# A nanobody against a bacterial TerB family tellurite resistance protein

Target, the TerB family protein: MFLNKLSNNEKNAFLELAHYIARSDNDFSDKQKAIIQTYCLEMQINNIDFNQSSFEIKSVLENFKTENSQKIILLELMALVYSDNILHDKERDVLNQIIEIFNFNPALLNVYSEWTKSILAITAQGQALLEL

Starting nanobody, numbered sequentially along the chain: QVQLVESGGGLVQAGGSLRLSCGASGTISEIPRNGWYRQASGKQRELVASIFGDDSLKYADSVKGRFTISRDNAKNTVYLQMNSLKPEDTAVYYCKATTLFFYVEFDYWGQGTQVTVSS

Backbone model:
């Protein structure tokens, strides 16, 4: 949605984060896999063979230098994990860790969660209207 | 909007082969997921194979090693090569394209093509 606002370095780092969080509950859904393909299309980068053993979250998060970039990735990651309408405990833990590392107000998790629920509901309603 | 048209179905004897084609009206390289589904008479529609934008693949266990999904971006077409066909493969085969808009999946289906495998 907002990923074209990222720099090229930030786009690559975001793709790693997306793989990491989507895989954190051992349930990397077909929907999340398709969402990650859509990220690659929007960012105009190739997908990766994600290597969890080499992933270190603090190092990857250092690539996001501006508050605007940090908020973009947090919002997009929230939407990725809520895509099946369930926020699993491990996914919540990752989002809280990102908020803590960026030194954001913990209340942002709830604000972005409510925005995500609203955009999913409005978009699904729009889909239903097109099908009438 | 994506319009899909299947072709290549028909009657074939067990052990034979068919190649299904799915032509798309949209740009197939911009579609994050394509798939083939089938529905046998009186049964629920089931996934046969999926291909993602990065060419990663998924197959139902019942068709692994016999069926191959592929795509040709230049021809804007998705294929299902079906080898070693069995009577239990008899079904209407549907092509599906899945796009995403604001994290909501939008599914597009073809009209279906009948595959009948005689013993």
């Amino acid at each position: 949605m907002f990923l074209n606002k990222l720099s090229n370095n930030e786009k690559n780092a975001f793709l790693e984060l997306a793989h990491y969080i989507a895989r954190s509950d051992n349930d990397f859904s077909d929907k999340q896999k398709a969402i990650i393909q859509t990220y690659c299309l929007e960012m105009q980068i190739n997908n990766i063979d994600f290597n969890q053993s080499s992933f270190e979250i603090k190092s990857v998060l250092e690539n996001f230098k501006t508050e605007n970039s940090q908020k973009i990735i947090l919002l997009e990651l929230m939407a990725l994990v809520y895509s099946d309408n369930i926020l699993h405990d491990k996914e919540r833990d990752v989002l809280n860790q990102i908020i803590e590392i960026f030194n954001f107000n913990p209340a942002l998790l709830n604000v972005y969660s409510e925005w995500t629920k609203s955009i999913l509901a409005i978009t699904a309603q729009g889909q239903a209207l097109l099908e009438l | 909007q994506v319009q899909l048209v299947e072709s290549g179905g028909g009657l074939v004897q067990a052990g034979g082969s068919l190649r299904l084609s799915c032509g798309a009206s949209g740009t197939i390289s911009e579609i994050p997921r394509n798939g083939w589904y089938r529905q046998a008479s009186g049964k629920q529609r089931e996934l046969v194979a999926s291909i993602f934008g990065d060419d990663s693949l998924k197959y139902a266990d019942s068709v692994k090693g016999r069926f191959t999904i592929s795509r040709d971006n230049a021809k804007n077409t998705v294929y299902l090569q079906m080898n070693s066909l069995k009577p239990e493969d008899t079904a209407v085969y549907y092509c599906k394209a899945t796009t995403l808009f604001f994290y909501v999946e939008f599914d597009y289906w073809g009209q279906g093509t009948q595959v009948t495998v005689s013993s």

All structures and binding effects here are model predictions, not experimental findings.

## The rim of the interface

Binder K58 forms a salt bridge with target D30, and binder F101 grazes target T123. Gain, loss or no change from K58D with F101P?

No predicted change. D58 puts a negative charge beside D30, P101 still grazes T123, and binder Y103 trades some hydrogen bonds for new contacts. The salt bridge may be dispensable, or the changes may cancel. Only rounds that improve on the working design are carried forward, so the starting nanobody stays.

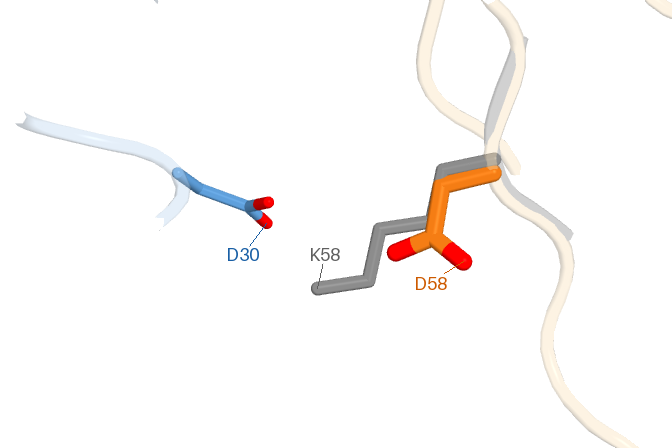
K58D beside target D30, with the old side chain gray, the new one orange and target residues blue. Each close-up shows one of several predicted models, with close polar atoms joined by dashes; the description keeps to bonds found in a majority of the models.

Binder S56 lightly brushes target K33, as binder D107 does target Q127. What would you expect from S56G with D107E?

Expect much weaker binding. Neither new residue holds a steady contact, and the backbone of binder D54 loses its hydrogen bond to target Q37. Glycine may loosen CDR2, but this round cannot separate the two substitutions.

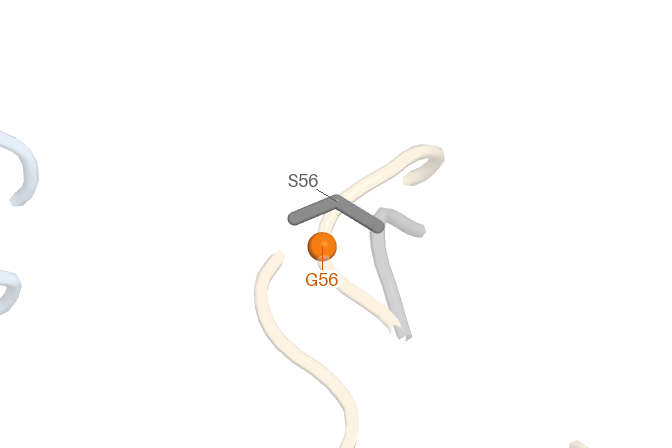
S56G, with the old binder laid onto the new pose and no target residue close enough to draw.

## The core of CDR3

Binder Y103 nestles among target M1, I35, Y39, A79 and L80, and hydrogen-bonds to K31, Y39 and E76. Is predicted binding lower or higher after Y103Q?

Lower. Glutamine keeps the bonds to K31 and Y39 but loses E76, M1 and L80. This pocket probably needs both the broad ring and the hydroxyl of tyrosine.

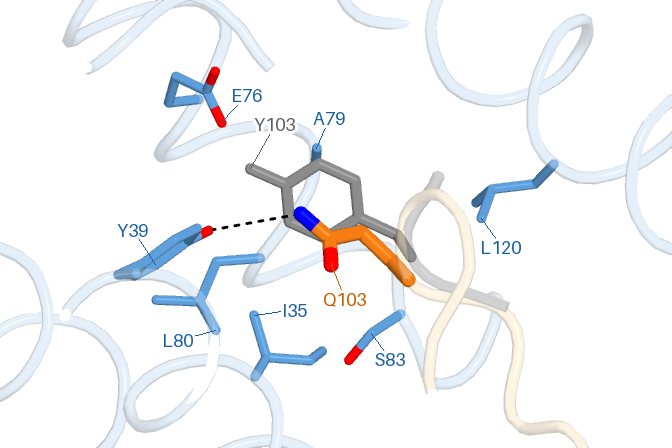
Y103Q among target I35, Y39, E76, A79 and L80.

Binder L100 rests against target A34 and I35. Does the L100V variant outperform the working design?

Yes, in the model it does, and V100 joins the working design. Valine keeps those contacts and adds target T38. Its compact, branched side chain probably sits more snugly against this helix.

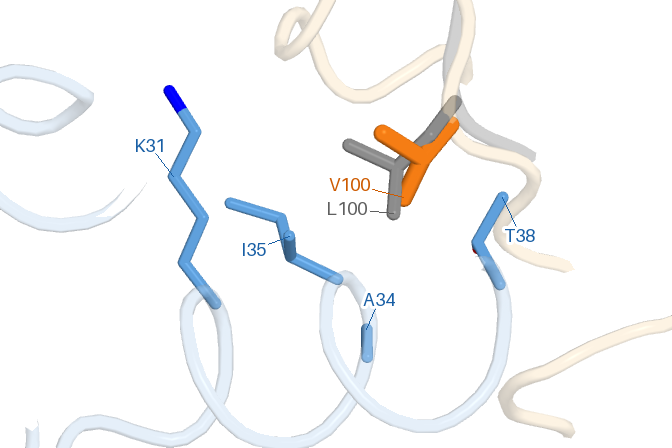
L100V beside target A34, I35 and T38.

## Around target D30 and Q37

Binder F52 lies against target D30 and K33. What does F52Y do to the strength of the complex?

Nothing notable is predicted, so F52 stays. Tyrosine hydrogen-bonds to D30 and touches K33 and Q37. The new bond may only repay the cost of taking water away from these polar groups.

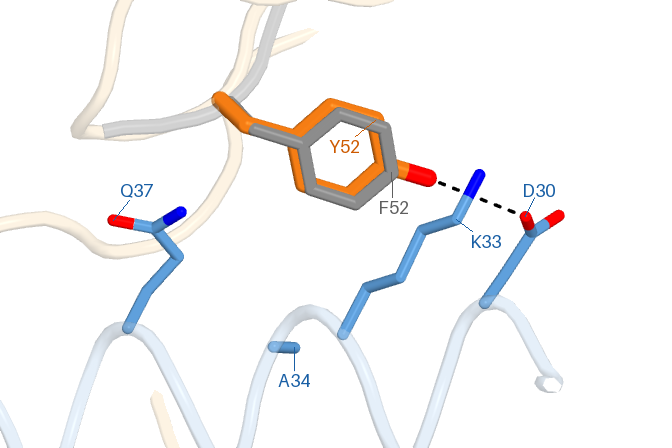
F52Y beside target D30, K33 and Q37.

Next to binder F52, G53 sits just within reach of target Q37. Gain, loss or no change from F52Y with G53K?

A large predicted loss, and the model cannot place the binder reliably. Since F52Y alone is neutral, G53K is the likely cause, perhaps because a long, charged side chain has no room here.

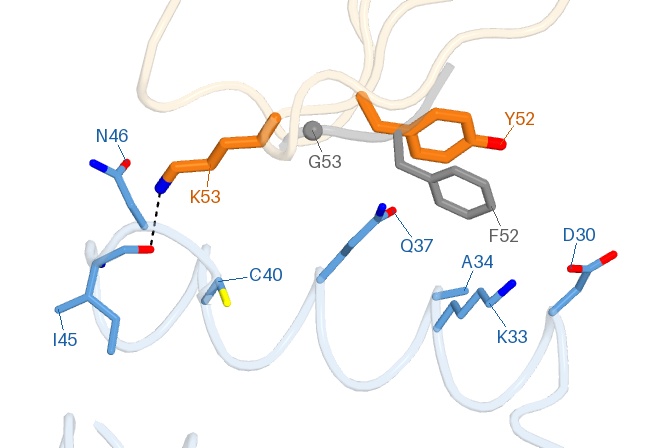
F52Y and G53K near target D30, K33, A34 and Q37.

Binder R33, in CDR1, forms a salt bridge with target D30. What would you expect from R33G?

Expect far weaker binding, with no dependable model of the complex. Glycine removes the charge pairing and may also deprive the neighboring loops of support.

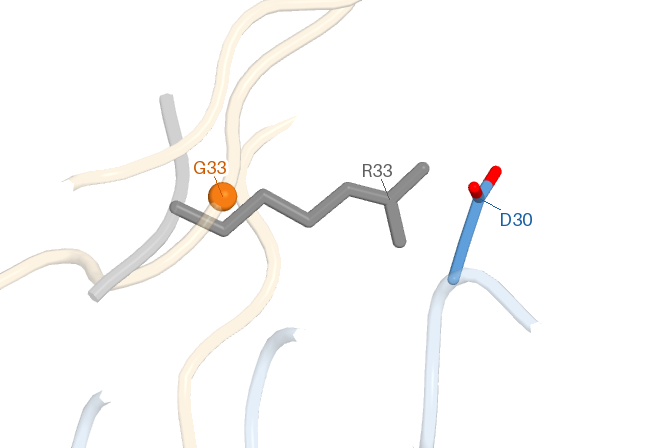
R33G near target D30.

## CDR3 and the CDR2 flank

Binder V104 sits against target L120 and T123, while binder F101 only skims T123. Is predicted binding lower or higher after F101P with V104L?

Much lower, and the binding pose becomes uncertain. P101 was tolerated in the first round, which points to leucine crowding this spot, though that round had a different background.

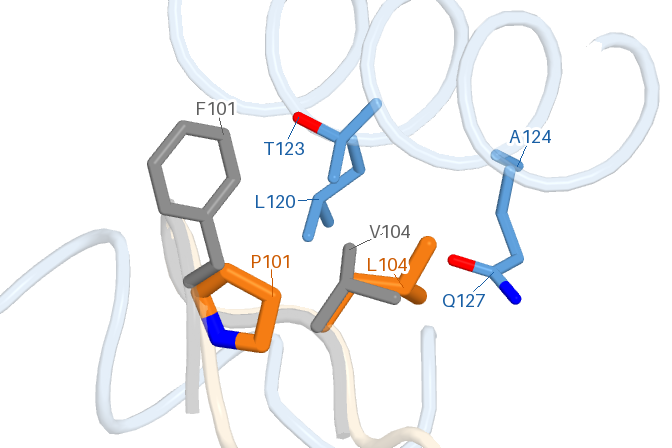
V104L and F101P near target L120, T123, A124 and Q127.

Binder F52 meets target D30 and K33, and binder F106 covers target T123 and Q127. Does F52M with F106W outperform the working design?

No, it is predicted to underperform. M52 touches target K33 and A34, W106 shifts to target Q127 and L130, and binder D54 loses hold of target Q37. That loss may matter, but neither substitution can be singled out.

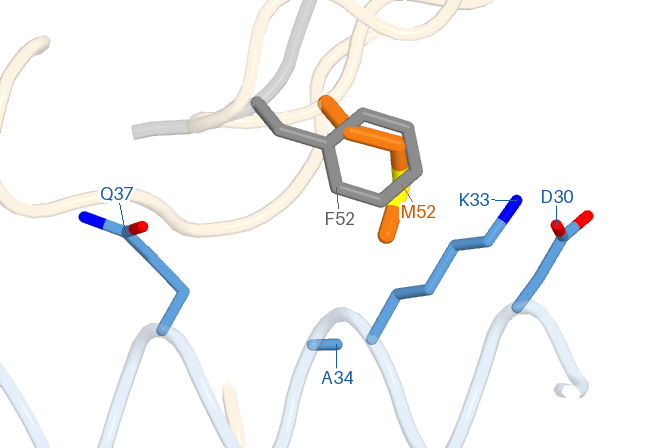
F52M beside target D30, K33, A34 and Q37.

Binder Y103 fills the pocket of target I35, Y39, A79 and L80, hydrogen-bonding to Y39 and E76. What does Y103H do to the strength of the complex?

It weakens it sharply in the model. Histidine keeps I35, Y39 and A79 but, like glutamine, misses E76 and L80. A ring alone seems insufficient without the reach of tyrosine.

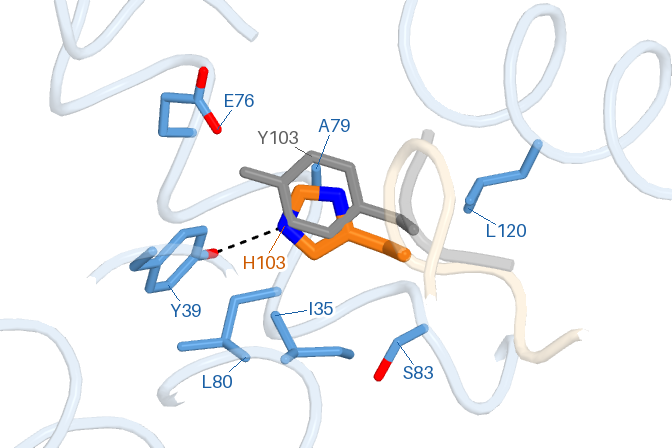
Y103H among target I35, Y39, E76, A79 and L80.

Binder V104 makes nonpolar contact with target L120 and T123. Gain, loss or no change from V104Y?

A predicted loss. Tyrosine leaves L120 and lies against target T123 and A124. Binder F102 also loses T123, and binder E105 its backbone bond to target Q127. As the leucine variant hinted, extra bulk here probably displaces the loop.

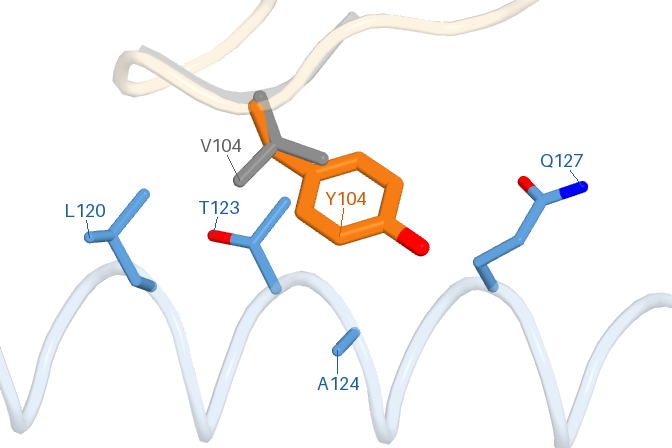
V104Y beside target L120, T123, A124 and Q127.

Binder G53 and F101 make only glancing contact with target Q37 and T123, respectively. What would you expect from G53Q with F101N?

Expect much weaker binding, with no trustworthy pose. The result echoes the G53K round and suggests crowding at binder position 53, although F101N may contribute.

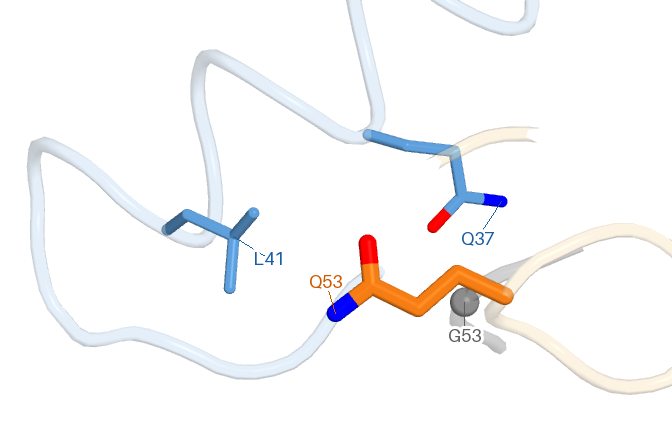
G53Q near target Q37 and L41.

## CDR1 and CDR3 against the target helices

Binder P32 leans on target A34 and Q37. Is predicted binding lower or higher after P32L?

Far lower, and the model finds no convincing placement. Leucine is larger and lacks the ring that restrains the backbone, so it may spoil both the fit and the shape of CDR1.

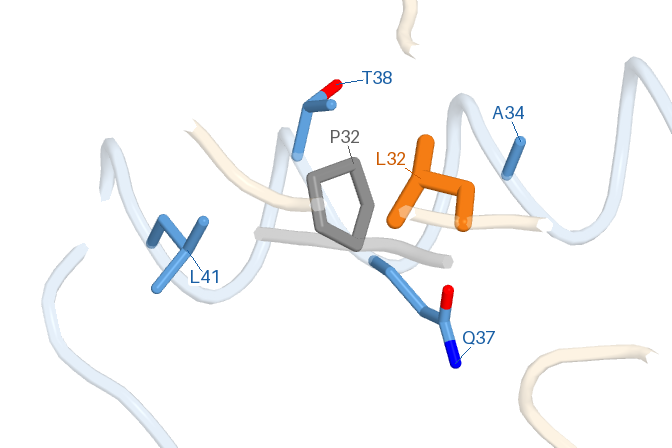
P32L near target A34, Q37, T38 and L41.

Binder E105 lies along target K31, and its backbone hydrogen-bonds to target Q127. Does the E105Y variant outperform the working design?

No, it is predicted to fall far short. Tyrosine touches target K31 and I35 and bonds to the K31 backbone, but the Q127 bond goes, as does binder F102's contact with target I119. The ring may shift CDR3, and it removes a negative charge that suits the nearby lysine.

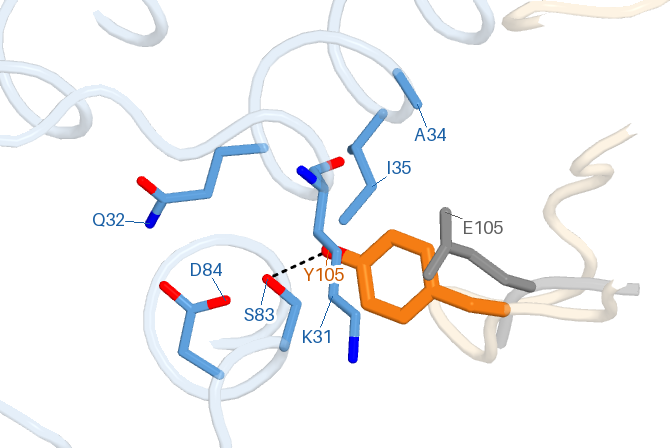
E105Y beside target K31, I35 and S83.

Binder P32 sits against target A34 and Q37. What does P32S do to the strength of the complex?

The model says it weakens it. Serine hardly reaches either residue, binder V100 loses target A34 and I35, and binder D54 loses its backbone bond to Q37. With smaller and larger replacements both faring worse, proline's shape and rigidity probably matter.

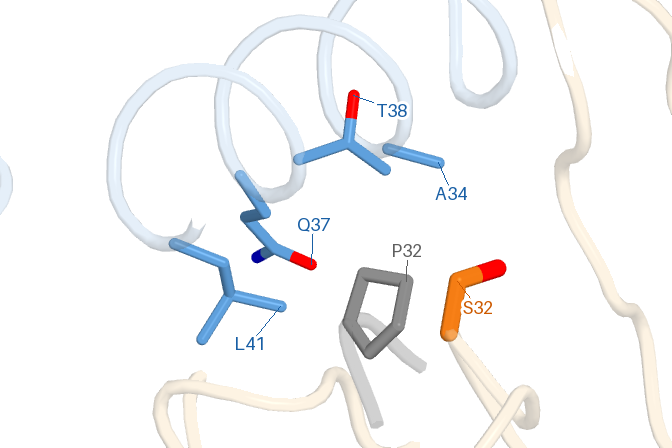
P32S near target A34, Q37, T38 and L41.

Binder F102 contacts target M1, I119 and T123. Gain, loss or no change from F102N?

A predicted gain, and N102 enters the working design alongside V100. Asparagine keeps those contacts and adds a hydrogen bond to T123. An amide probably suits the threonine hydroxyl better than a nonpolar ring does.

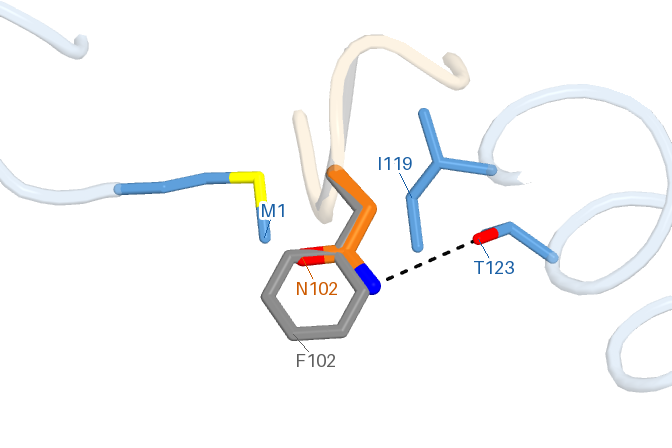
F102N beside target M1, I119 and T123.

## CDR2 beside target Q37

Binder F52 rests on target D30 and K33, and binder G53 brushes target Q37. What would you expect from F52Y with G53A?

Expect stronger binding, and both substitutions join the working design. Y52 hydrogen-bonds to D30 and touches K33 and Q37, A53 still only brushes Q37, and binder R33 gains a bond to the D30 backbone. F52Y alone was neutral before F102N, so alanine may help by steadying the loop without crowding it, but it is never tried alone.

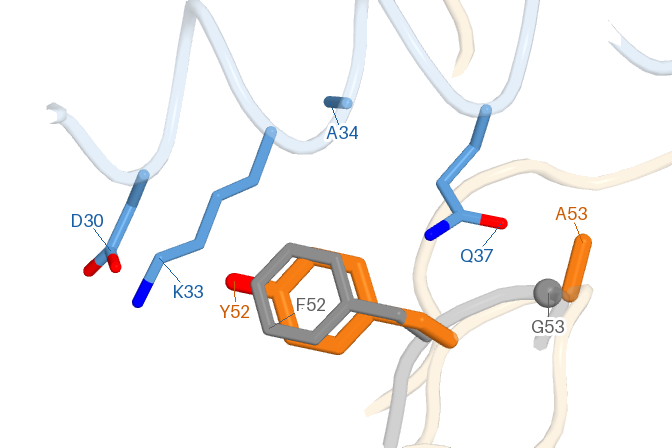
F52Y and G53A beside target D30, K33, A34 and Q37.

Binder Y52 hydrogen-bonds to target D30 while touching K33 and Q37. Is predicted binding lower or higher after Y52H?

Much lower. Histidine still bonds to D30 but loses K33 and Q37, and binder D54 abandons Q37 for a salt bridge with K33. As in the methionine variant, CDR2 seems to slip without a six-membered ring here.

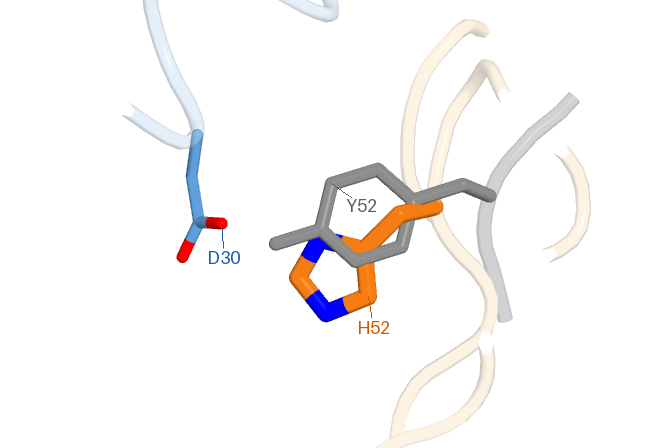
Y52H beside target D30, with the old binder laid onto the new pose.

## What the target wants

The best design carries F52Y, G53A, L100V and F102N. It has a confidently modelled interface and is predicted to bind far better than the start.

Its sequence: QVQLVESGGGLVQAGGSLRLSCGASGTISEIPRNGWYRQASGKQRELVASIYADDSLKYADSVKGRFTISRDNAKNTVYLQMNSLKPEDTAVYYCKATTVFNYVEFDYWGQGTQVTVSS

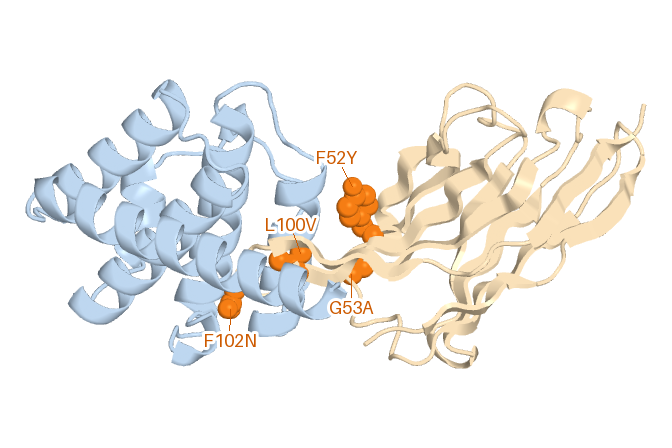
The final complex, with the target pale blue, the binder pale orange and the changed side chains as orange spheres.

In CDR3, the predictions favor tyrosine at binder position 103, filling the pocket of target I35, Y39, A79 and L80 and reaching E76. Around it they favor compact valines at 100 and 104, against target A34, I35 and T38 on one side and L120 and T123 on the other. Asparagine at 102 supplies a partner for target T123, and glutamate at 105 suits target K31.

In the other loops, they favor binder P32 against target A34, binder R33 near target D30, and Y52 paired with a small A53. The better designs all preserve binder D54's hydrogen bonds to target Q37.

The predictions argue against shortening Y103 or Y52, replacing P32, stripping R33 and putting a bulky ring at 104 or 105. Long side chains at 53 also look unfavorable, though they were only tried alongside other substitutions.